The target is a DUF1934 domain-containing protein from Streptococcus, and the sequence used here may be just one domain of it. The binder is a nanobody, and both chains are numbered sequentially, without an antibody numbering scheme.

Target sequence: MQIHLRNEIDLDGQREVIDQTHPVDVTEKNGFSYFIFVNEEKERVVIKCNDQELIMTRFSSPKSVLRFHREVQALVTIPTPMGIQHFMTKTSKFIFDKTNHSIKLDYVLKQPDSESQNIFAKYQLELTWF

Starting nanobody: QVQLQESGGGLVQAGGSLRLSCAASGSISGLNNTTWYRQAPGKQREWVATMFSEDYTLYASSVEGRFTLSRDNAKNTVYLQMNSLKPEDTAVYYCNLLWIEDEYWGQGTQVTVSS

A model of the two together, with the target as the first chain:
């Protein structure tokens, strides 16, 4: 089984596309679907997903954790050379289609404070498995 | 409730071979996503090899061609065959299992390669 990950990233008008395919192990437990693969950096990745939320963990040192929720903003934790950075995702589209083997997220990445209107980037993420 | 036990470490001359074992016990359904790391004194822990599945194994460039992963499903054990050992391979070797979303670690086994 393979997972195809495509992320279209709009960073201040510059568009980038990440497009990857990896062997994947798909497992279900306690109402969640788990997608387990190794990325191009040879890091293990777990995507945990249901109809309300998606959590992507990259098992780097330290870990990178991206959280997405259908209705609320969610915490992102990313290690950088300057230390661990925290952001929030705001998800405007969240579709988990188990029948057609697809996940589609439209989201933005924001600073965590409530007064910030700084949107770092706009994202369209699509996952398919086959 | 998963437990990992490494074994097979020891002292060996350069050019020699060792086979490390990582035996898993407890409530598990397989050995997929079993990883070996190593850590030399004063250095950061380093990725060595990953068994993503029985037919899909990955190796660090420093060990590729010298180290081989295998497994025995009946014994719930992953093996790391280490050939053509170098003094640079001296480290504590750790087994790690990623089972669903949880990581499990062994206590480590010392490998010492003398020149």
């Amino acid at each position: 089984m393979q997972i195809h990950l495509r992320n279209e990233i709009d960073l201040d008008g510059q568009r980038e596309v990440i497009d990857q395919t990896h062997p994947v192990d798909v497992t279900e437990k306690n109402g969640f679907s788990y997608f387990i693969f190794v990325n191009e950096e040879k890091e293990r990745v777990v995507i945990k997903c249901n109809d309300q939320e998606l959590i992507m963990t990259r098992f780097s040192s330290p870990k990178s954790v991206l959280r997405f929720h259908r209705e609320v903003q969610a915490l992102v934790t990313i290690p950088t050379p300057m230390g661990i950075q925290h952001f929030m995702t705001k998800t405007s589209k969240f579709i988990f289609d188990k029948t057609n083997h697809s996940i589609k997220l439209d989201y933005v990445l924001k600073q965590p404070d409530s007064e910030s209107q700084n949107i770092f980037a706009k994202y369209q993420l699509e996952l398919t498995w086959f | 409730q998963v437990q990992l036990q490494e074994s097979g470490g020891g002292l060996v001359q350069a050019g020699g071979s060792l086979r490390l074992s990582c035996a898993a016990s407890g409530s598990i359904s397989g050995l997929n996503n079993t990883t070996w790391y190593r850590q030399a004194p004063g250095k950061q822990r380093e990725w060595v090899a990953t068994m993503f599945s029985e037919d899909y194994t990955l190796y660090a460039s420093s060990v590729e061609g010298r180290f081989t992963l295998s497994r025995d499903n009946a014994k719930n054990t992953v093996y790391l065959q280490m050939n053509s050992l170098k003094p640079e391979d001296t480290a504590v070797y750790y087994c790690n299992l990623l089972w669903i979303e949880d990581e499990y670690w062994g206590q480590g086994t010392q490998v010492t390669v003398s020149s």

The site lies mostly on the target's strands, which contribute P23, D25, T27, K29, Y34, I36, F37, V38, K42, R44, V46 and K48, with V24, F59 and K63 in loops. Every structure and every change in binding described here is computed by a model, and none is measured. Each mutant carries one substitution in the nanobody and is compared with the reference, the best design so far, which at first is the starting sequence.

Does Y56L weaken or strengthen the nanobody's grip on the target?

Result: It greatly weakens the predicted grip. In the reference, Y56 in CDR2 rests against the target's P23, whereas the mutant yields no reliable bound structure. Aromatic rings stack well on proline, and a shorter, branched leucine probably cannot supply the same flat surface.

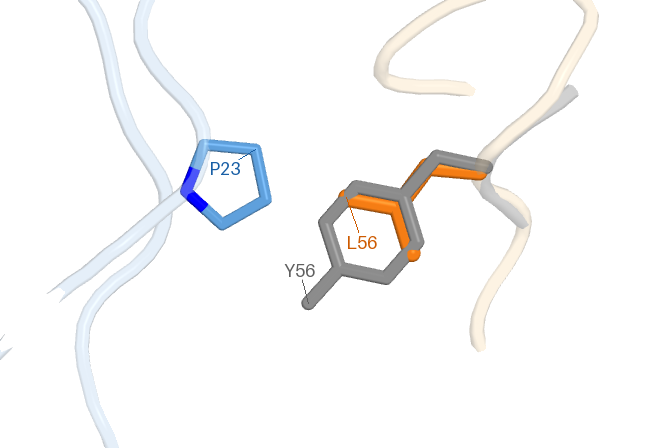
Y56L laid onto the reference pose near the target's P23, with the old side chain in gray, the new one in orange and target residues in blue, as in all the close-ups. Only one of the repeated predictions is pictured each time, with dashes for its possible hydrogen bonds; some don't hold up in repeat predictions, and the text doesn't count them.

Does N32S improve binding to the target?

Result: No, it makes predicted binding much worse, and the model cannot place the mutant with confidence. N32 in CDR1 has no consistent contact with the target in the reference, so the contacts do not explain the loss. The asparagine may help shape its loop.

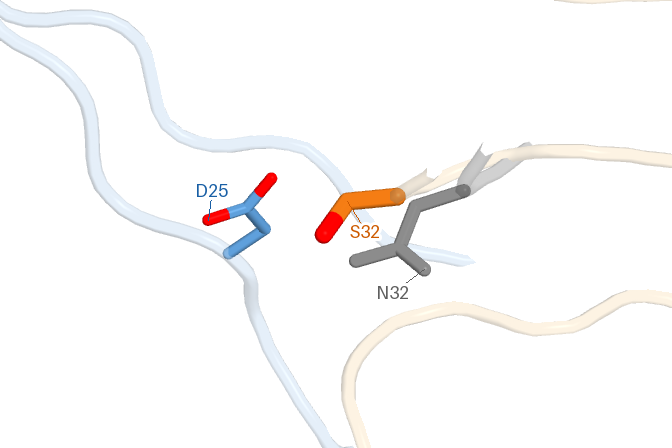
N32S, shown with the target's D25.

What is the effect of I100H on binding?

Result: Negative, according to the prediction. I100 in CDR3 lies against the target's K29 and Y34. Histidine keeps both contacts and adds a hydrogen bond to the target's T27, yet fares worse. A nonpolar side chain may suit the tyrosine ring and the lysine's hydrocarbon stem better than a polar ring does.

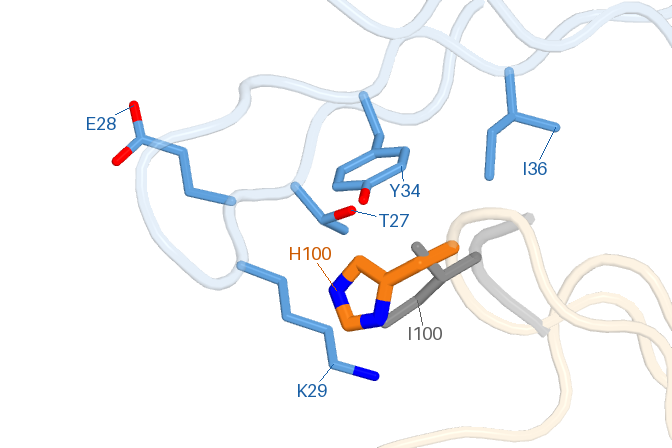
I100H, shown with the target's T27, E28, K29, Y34 and I36.

Does E54S leave binding unchanged?

Result: No, predicted binding goes up. E54 in CDR2 has no stable contact with the target, and the serine only grazes the target's D25. Elsewhere, the nanobody's L31 settles onto target residues D25, V26 and T27. Meanwhile, its F52 leaves I36, its E101 stops packing on K48 while keeping their salt bridge, and its E103 loses a salt bridge to K63.

Removing a negative charge near D25 plausibly relieves repulsion and lets the loops resettle. The E54S mutant becomes the reference.

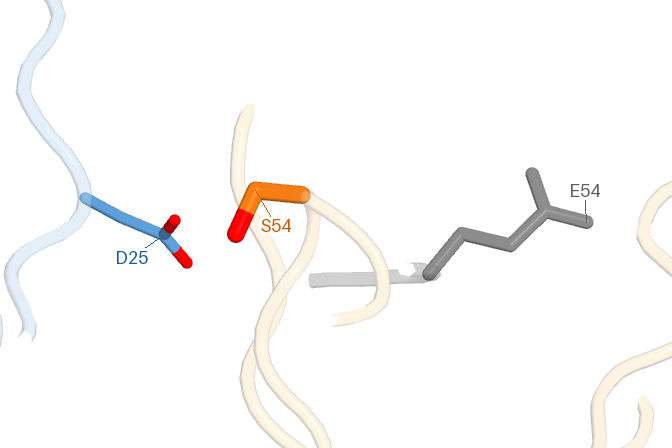
E54S near the target's D25, with the previous binder laid onto the new pose.

What is the verdict on N33E: a help, a hindrance, or neither?

Result: A large hindrance to predicted binding. N33 in CDR1 hydrogen-bonds to the target's R44 through both its side chain and its backbone, while the glutamate mutant has no dependable pose. Pairing an acid with arginine sounds attractive, but the target's nonpolar I36 and F37 are also close, as is its acidic D25. A negative charge may be costly in those surroundings.

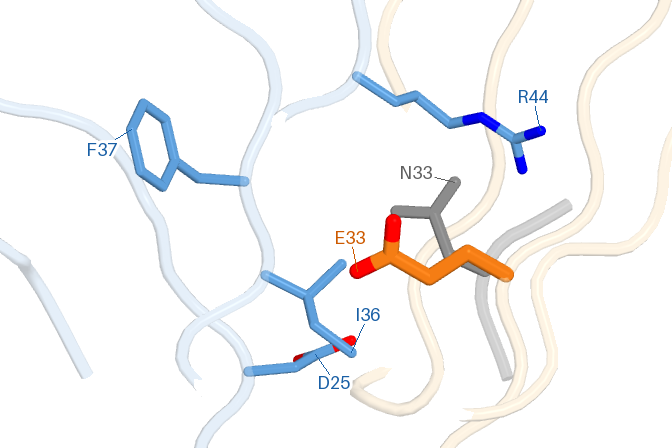
N33E, shown with the target's D25, I36, F37 and R44.

Does L58I loosen or tighten the nanobody's hold?

Result: Neither, the predicted hold is essentially unchanged. L58 in CDR2 only brushes the target's P23 and V38. Isoleucine sits more firmly on V38, but the nanobody's F52 loses its own contact with that valine, so the two changes may cancel. The reference keeps L58.

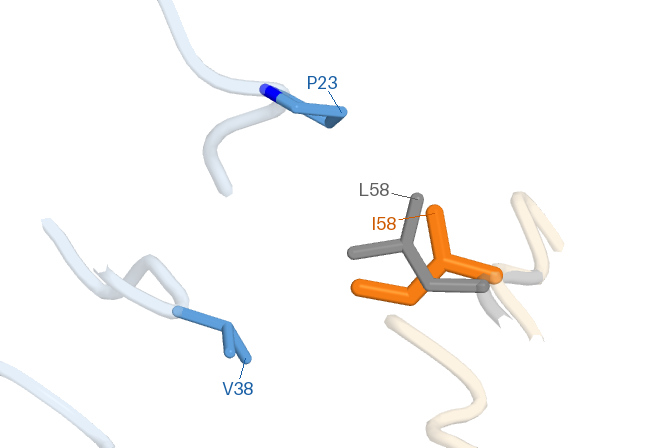
L58I, shown with the target's P23 and V38.

Does E101F make for better binding?

Result: No, computed binding is far worse, with no convincing complex. E101 in CDR3 lies against the target's Y34, hydrogen-bonds to it and forms a salt bridge with the target's K48. Phenylalanine can make neither polar interaction, and its bulky ring may fit poorly beside the charged end of the lysine.

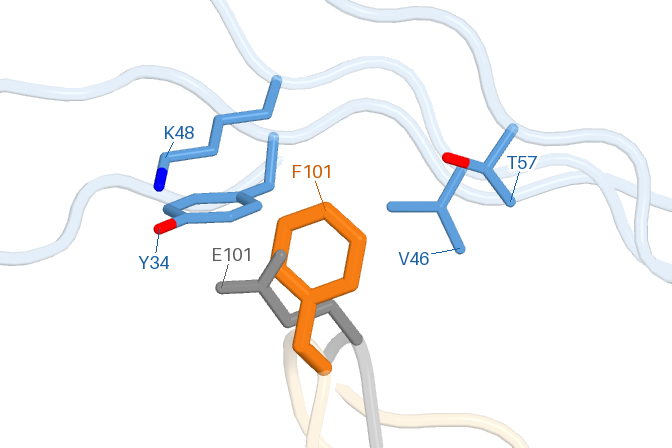
E101F, shown with the target's Y34, V46, K48 and T57.

What does L98A do to binding?

Result: Harm, and the predicted loss is large. L98 in CDR3 nestles against the target's R44, V46 and F59, and with alanine the model finds no trustworthy arrangement of the pair. A lone methyl group probably leaves a gap where leucine covers a largely hydrophobic patch.

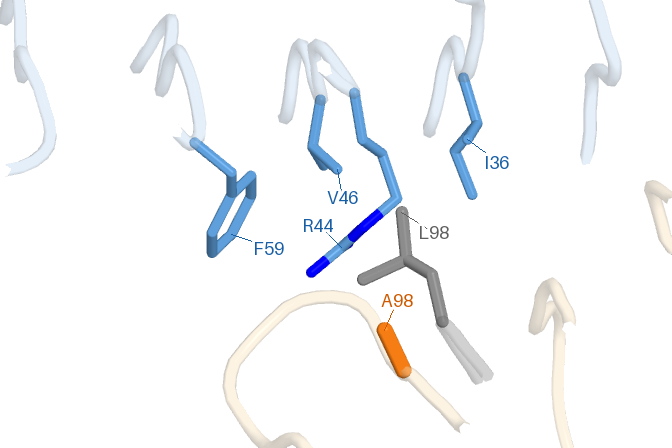
L98A, shown with the target's I36, R44, V46 and F59.

Does binding stay the same with T35Y?

Result: No, predicted binding falls sharply. T35 in CDR1 touches the target's R44 and hydrogen-bonds to it, whereas the mutant cannot be docked with any certainty. Tyrosine also has a hydroxyl, but carries it much farther from the backbone, on a ring that probably crowds the arginine.

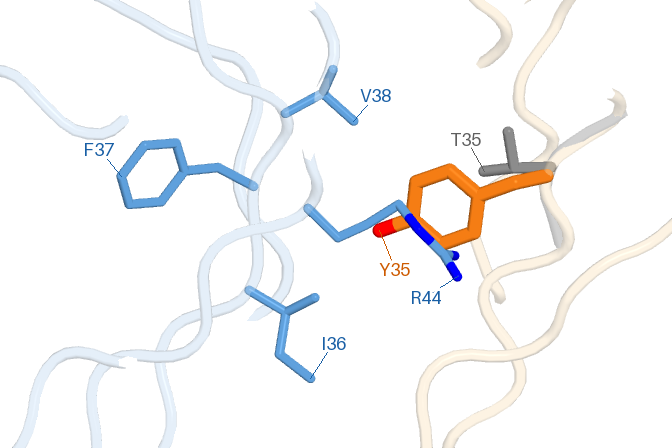
T35Y laid onto the reference pose, with the target's I36, F37, V38 and R44.

Is S54L a help, a hindrance, or neither?

Result: A severe hindrance in the model. The light touch of S54 on the target's D25 gives way to a complex with no settled pose. Leucine is uncharged too, so lacking a negative charge is evidently not enough here. With serine outperforming both glutamate and leucine, this CDR2 position seems to favor a small, polar side chain.

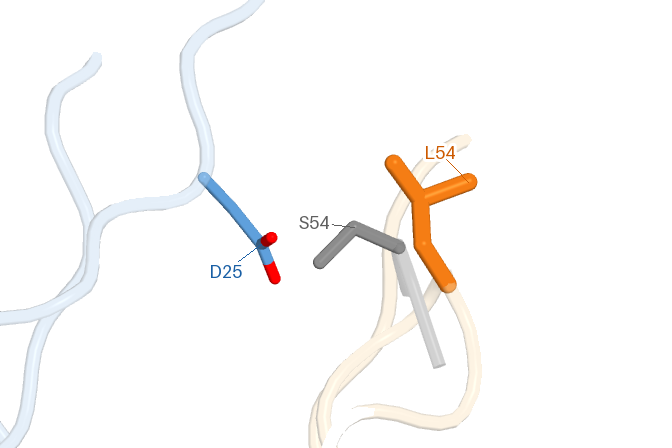
S54L, shown with the target's D25.

Does F52Y weaken or strengthen the grip on the target?

Result: It strengthens the predicted grip. F52 in CDR2 spreads across the target's P23, V24, D25, F37 and V38. Tyrosine retains all of that packing and adds hydrogen bonds to the target's backbone at P23 and V38. The likely advantage is that the ring stays in place while its new hydroxyl finds polar partners within reach. F52Y is carried forward, making the reference F52Y+E54S.

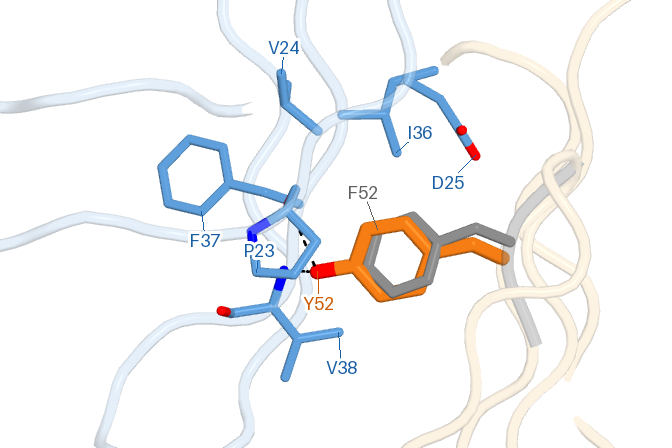
F52Y, shown with the target's P23, V24, D25, I36, F37 and V38.

Does N96W improve binding?

Result: No, it makes predicted binding far worse. N96 in CDR3 hydrogen-bonds to the target's R44, and the tryptophan mutant produces no credible bound structure. Tryptophan can stack on arginine when there is room, but here it removes a hydrogen-bond acceptor and is probably too large. As at the nanobody's position 35, a big ring does badly in place of a small polar partner of R44.

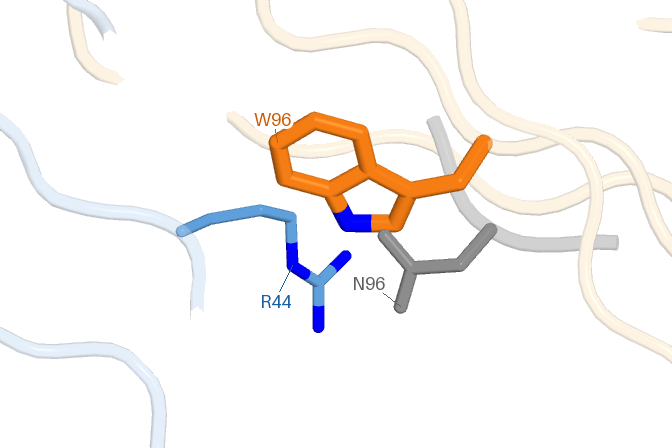
N96W, shown with the target's R44.

How would one word sum up the effect of E101D on binding?

Result: Neutral, as modelled. The shorter aspartate still leans on the target's Y34, but loses the glutamate's hydrogen bond to it and the salt bridge to the target's K48. Those two bonds therefore seem dispensable, and their loss alone is unlikely to explain E101F. Modest size or a negative charge near the lysine may matter more. E101 stays in the reference.

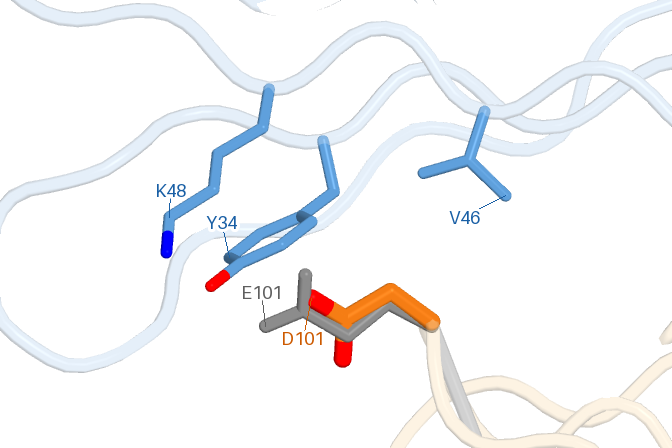
E101D, shown with the target's Y34, V46 and K48.

Does I100N leave binding where it was?

Result: No, predicted binding goes down. Like histidine, asparagine keeps the isoleucine's contacts with the target's K29 and Y34 and adds a hydrogen bond to T27. Other loops shift as well: the nanobody's N33 gains a backbone hydrogen bond to D25 and a contact with I36, and its S53 bonds to D25, while its L31 lifts off D25, V26 and T27. Two polar replacements have now lost despite a new hydrogen bond, which suggests that hydrophobic packing is worth more at position 100.

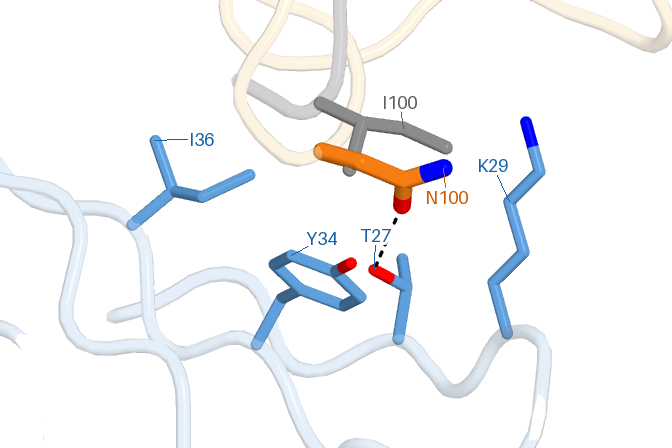
I100N, shown with the target's T27, K29, Y34 and I36.

What about N33L: does it help binding, hinder it, or neither?

Result: It helps, by the model's estimate. N33 touches the target's R44 and hydrogen-bonds to it. Leucine gives up the hydrogen bonds, stays against R44 and extends its packing to the target's I36 and F37. Next door, the nanobody's N32 now hydrogen-bonds to D25 and T27 and contacts I36, while its L31 withdraws from D25, V26 and T27.

Taken with N33E, this suggests that position 33 faces a patch better served by hydrocarbon than by a polar or acidic group, although the rearranged CDR1 may share in the gain. The reference becomes N33L+F52Y+E54S.

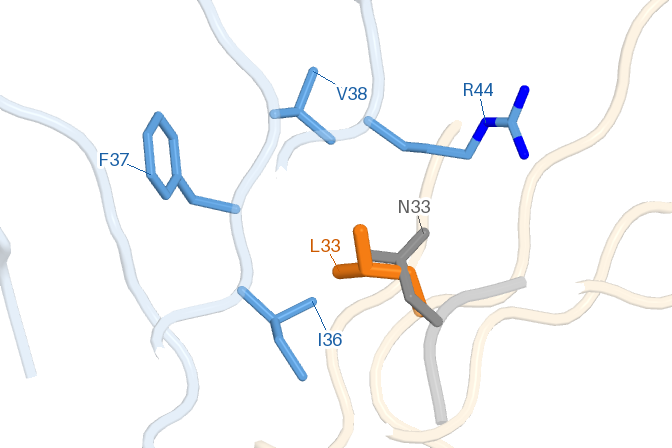
N33L, shown with the target's I36, F37, V38 and R44.

Does I100P weaken or strengthen the nanobody's hold on the target?

Result: It weakens the predicted hold. In this reference, I100 covers the target's T27, K29 and Y34, while proline reaches only K29 and Y34. Around the target's D25, the nanobody's Y52 gains a contact and S53 a backbone hydrogen bond, but N32 loses its hydrogen bond. Proline is nonpolar, so that property alone does not suffice. Its shorter reach or its constraint on the CDR3 backbone may be the cost, and I100 is retained.

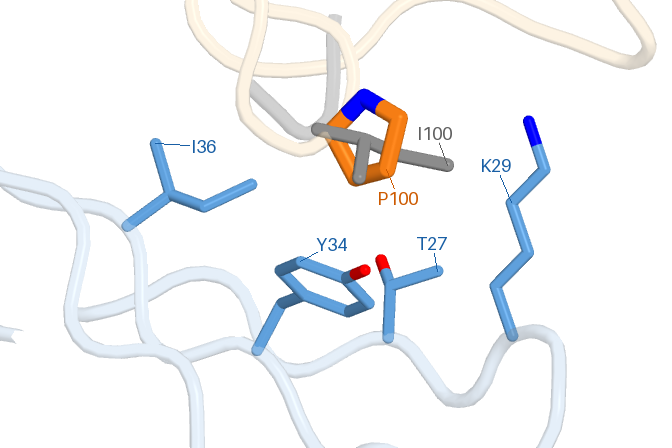
I100P, shown with the target's T27, K29, Y34 and I36.

The best design overall is N33L+F52Y+E54S. Its modelled interface is confident, and it is predicted to bind far better than the starting nanobody.

Final nanobody: QVQLQESGGGLVQAGGSLRLSCAASGSISGLNLTTWYRQAPGKQREWVATMYSSDYTLYASSVEGRFTLSRDNAKNTVYLQMNSLKPEDTAVYYCNLLWIEDEYWGQGTQVTVSS

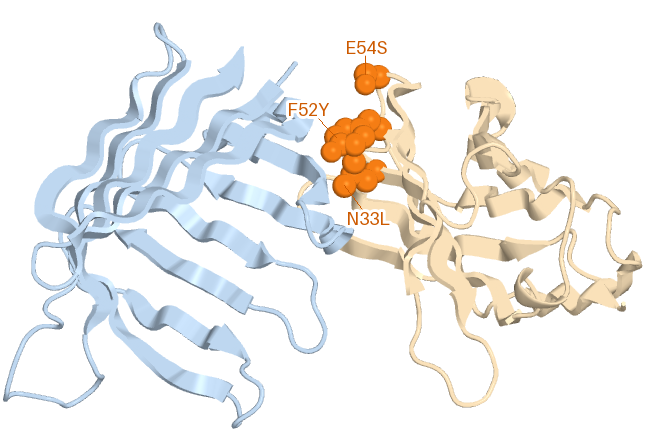
The final complex, with the target in pale blue, the nanobody in pale orange and the side chains that differ from the start as orange spheres.

So what does this target want from a binder? The predictions favor hydrophobic cover across its strands. That means leucine at nanobody position 33 against the target's I36, F37 and R44, leucine at 98 against I36, V46 and F59, and isoleucine at 100 against T27, K29 and Y34. Around the target's P23 and V38, they favor tyrosine at 52, which both packs and bonds to the backbone, tyrosine at 56, and either leucine or isoleucine at 58.

Polar groups complete the modelled interface. The target's R44 is met by the nanobody's Y37, N96 and E103, and small polar residues are favored at 35 and 96. Near the target's D25, the preference is for asparagine at 32 and serine at 54, with the nanobody's S53 supplying a further hydrogen bond. Either acidic residue serves at 101, beside the target's Y34 and K48. The nanobody's W47 on K42 and T50 on V38 also contribute contacts, though neither is tested by substitution.

The predictions argue against large rings at 35, 96 and 101, glutamate at 33 or 54, leucine at 54, smaller side chains at 32, 56 and 98, and polar residues or proline at 100. An added hydrogen bond is favored where the packing side chain is preserved, as at 52, but is a poor trade where it replaces a well-fitted hydrophobic one, as at 100.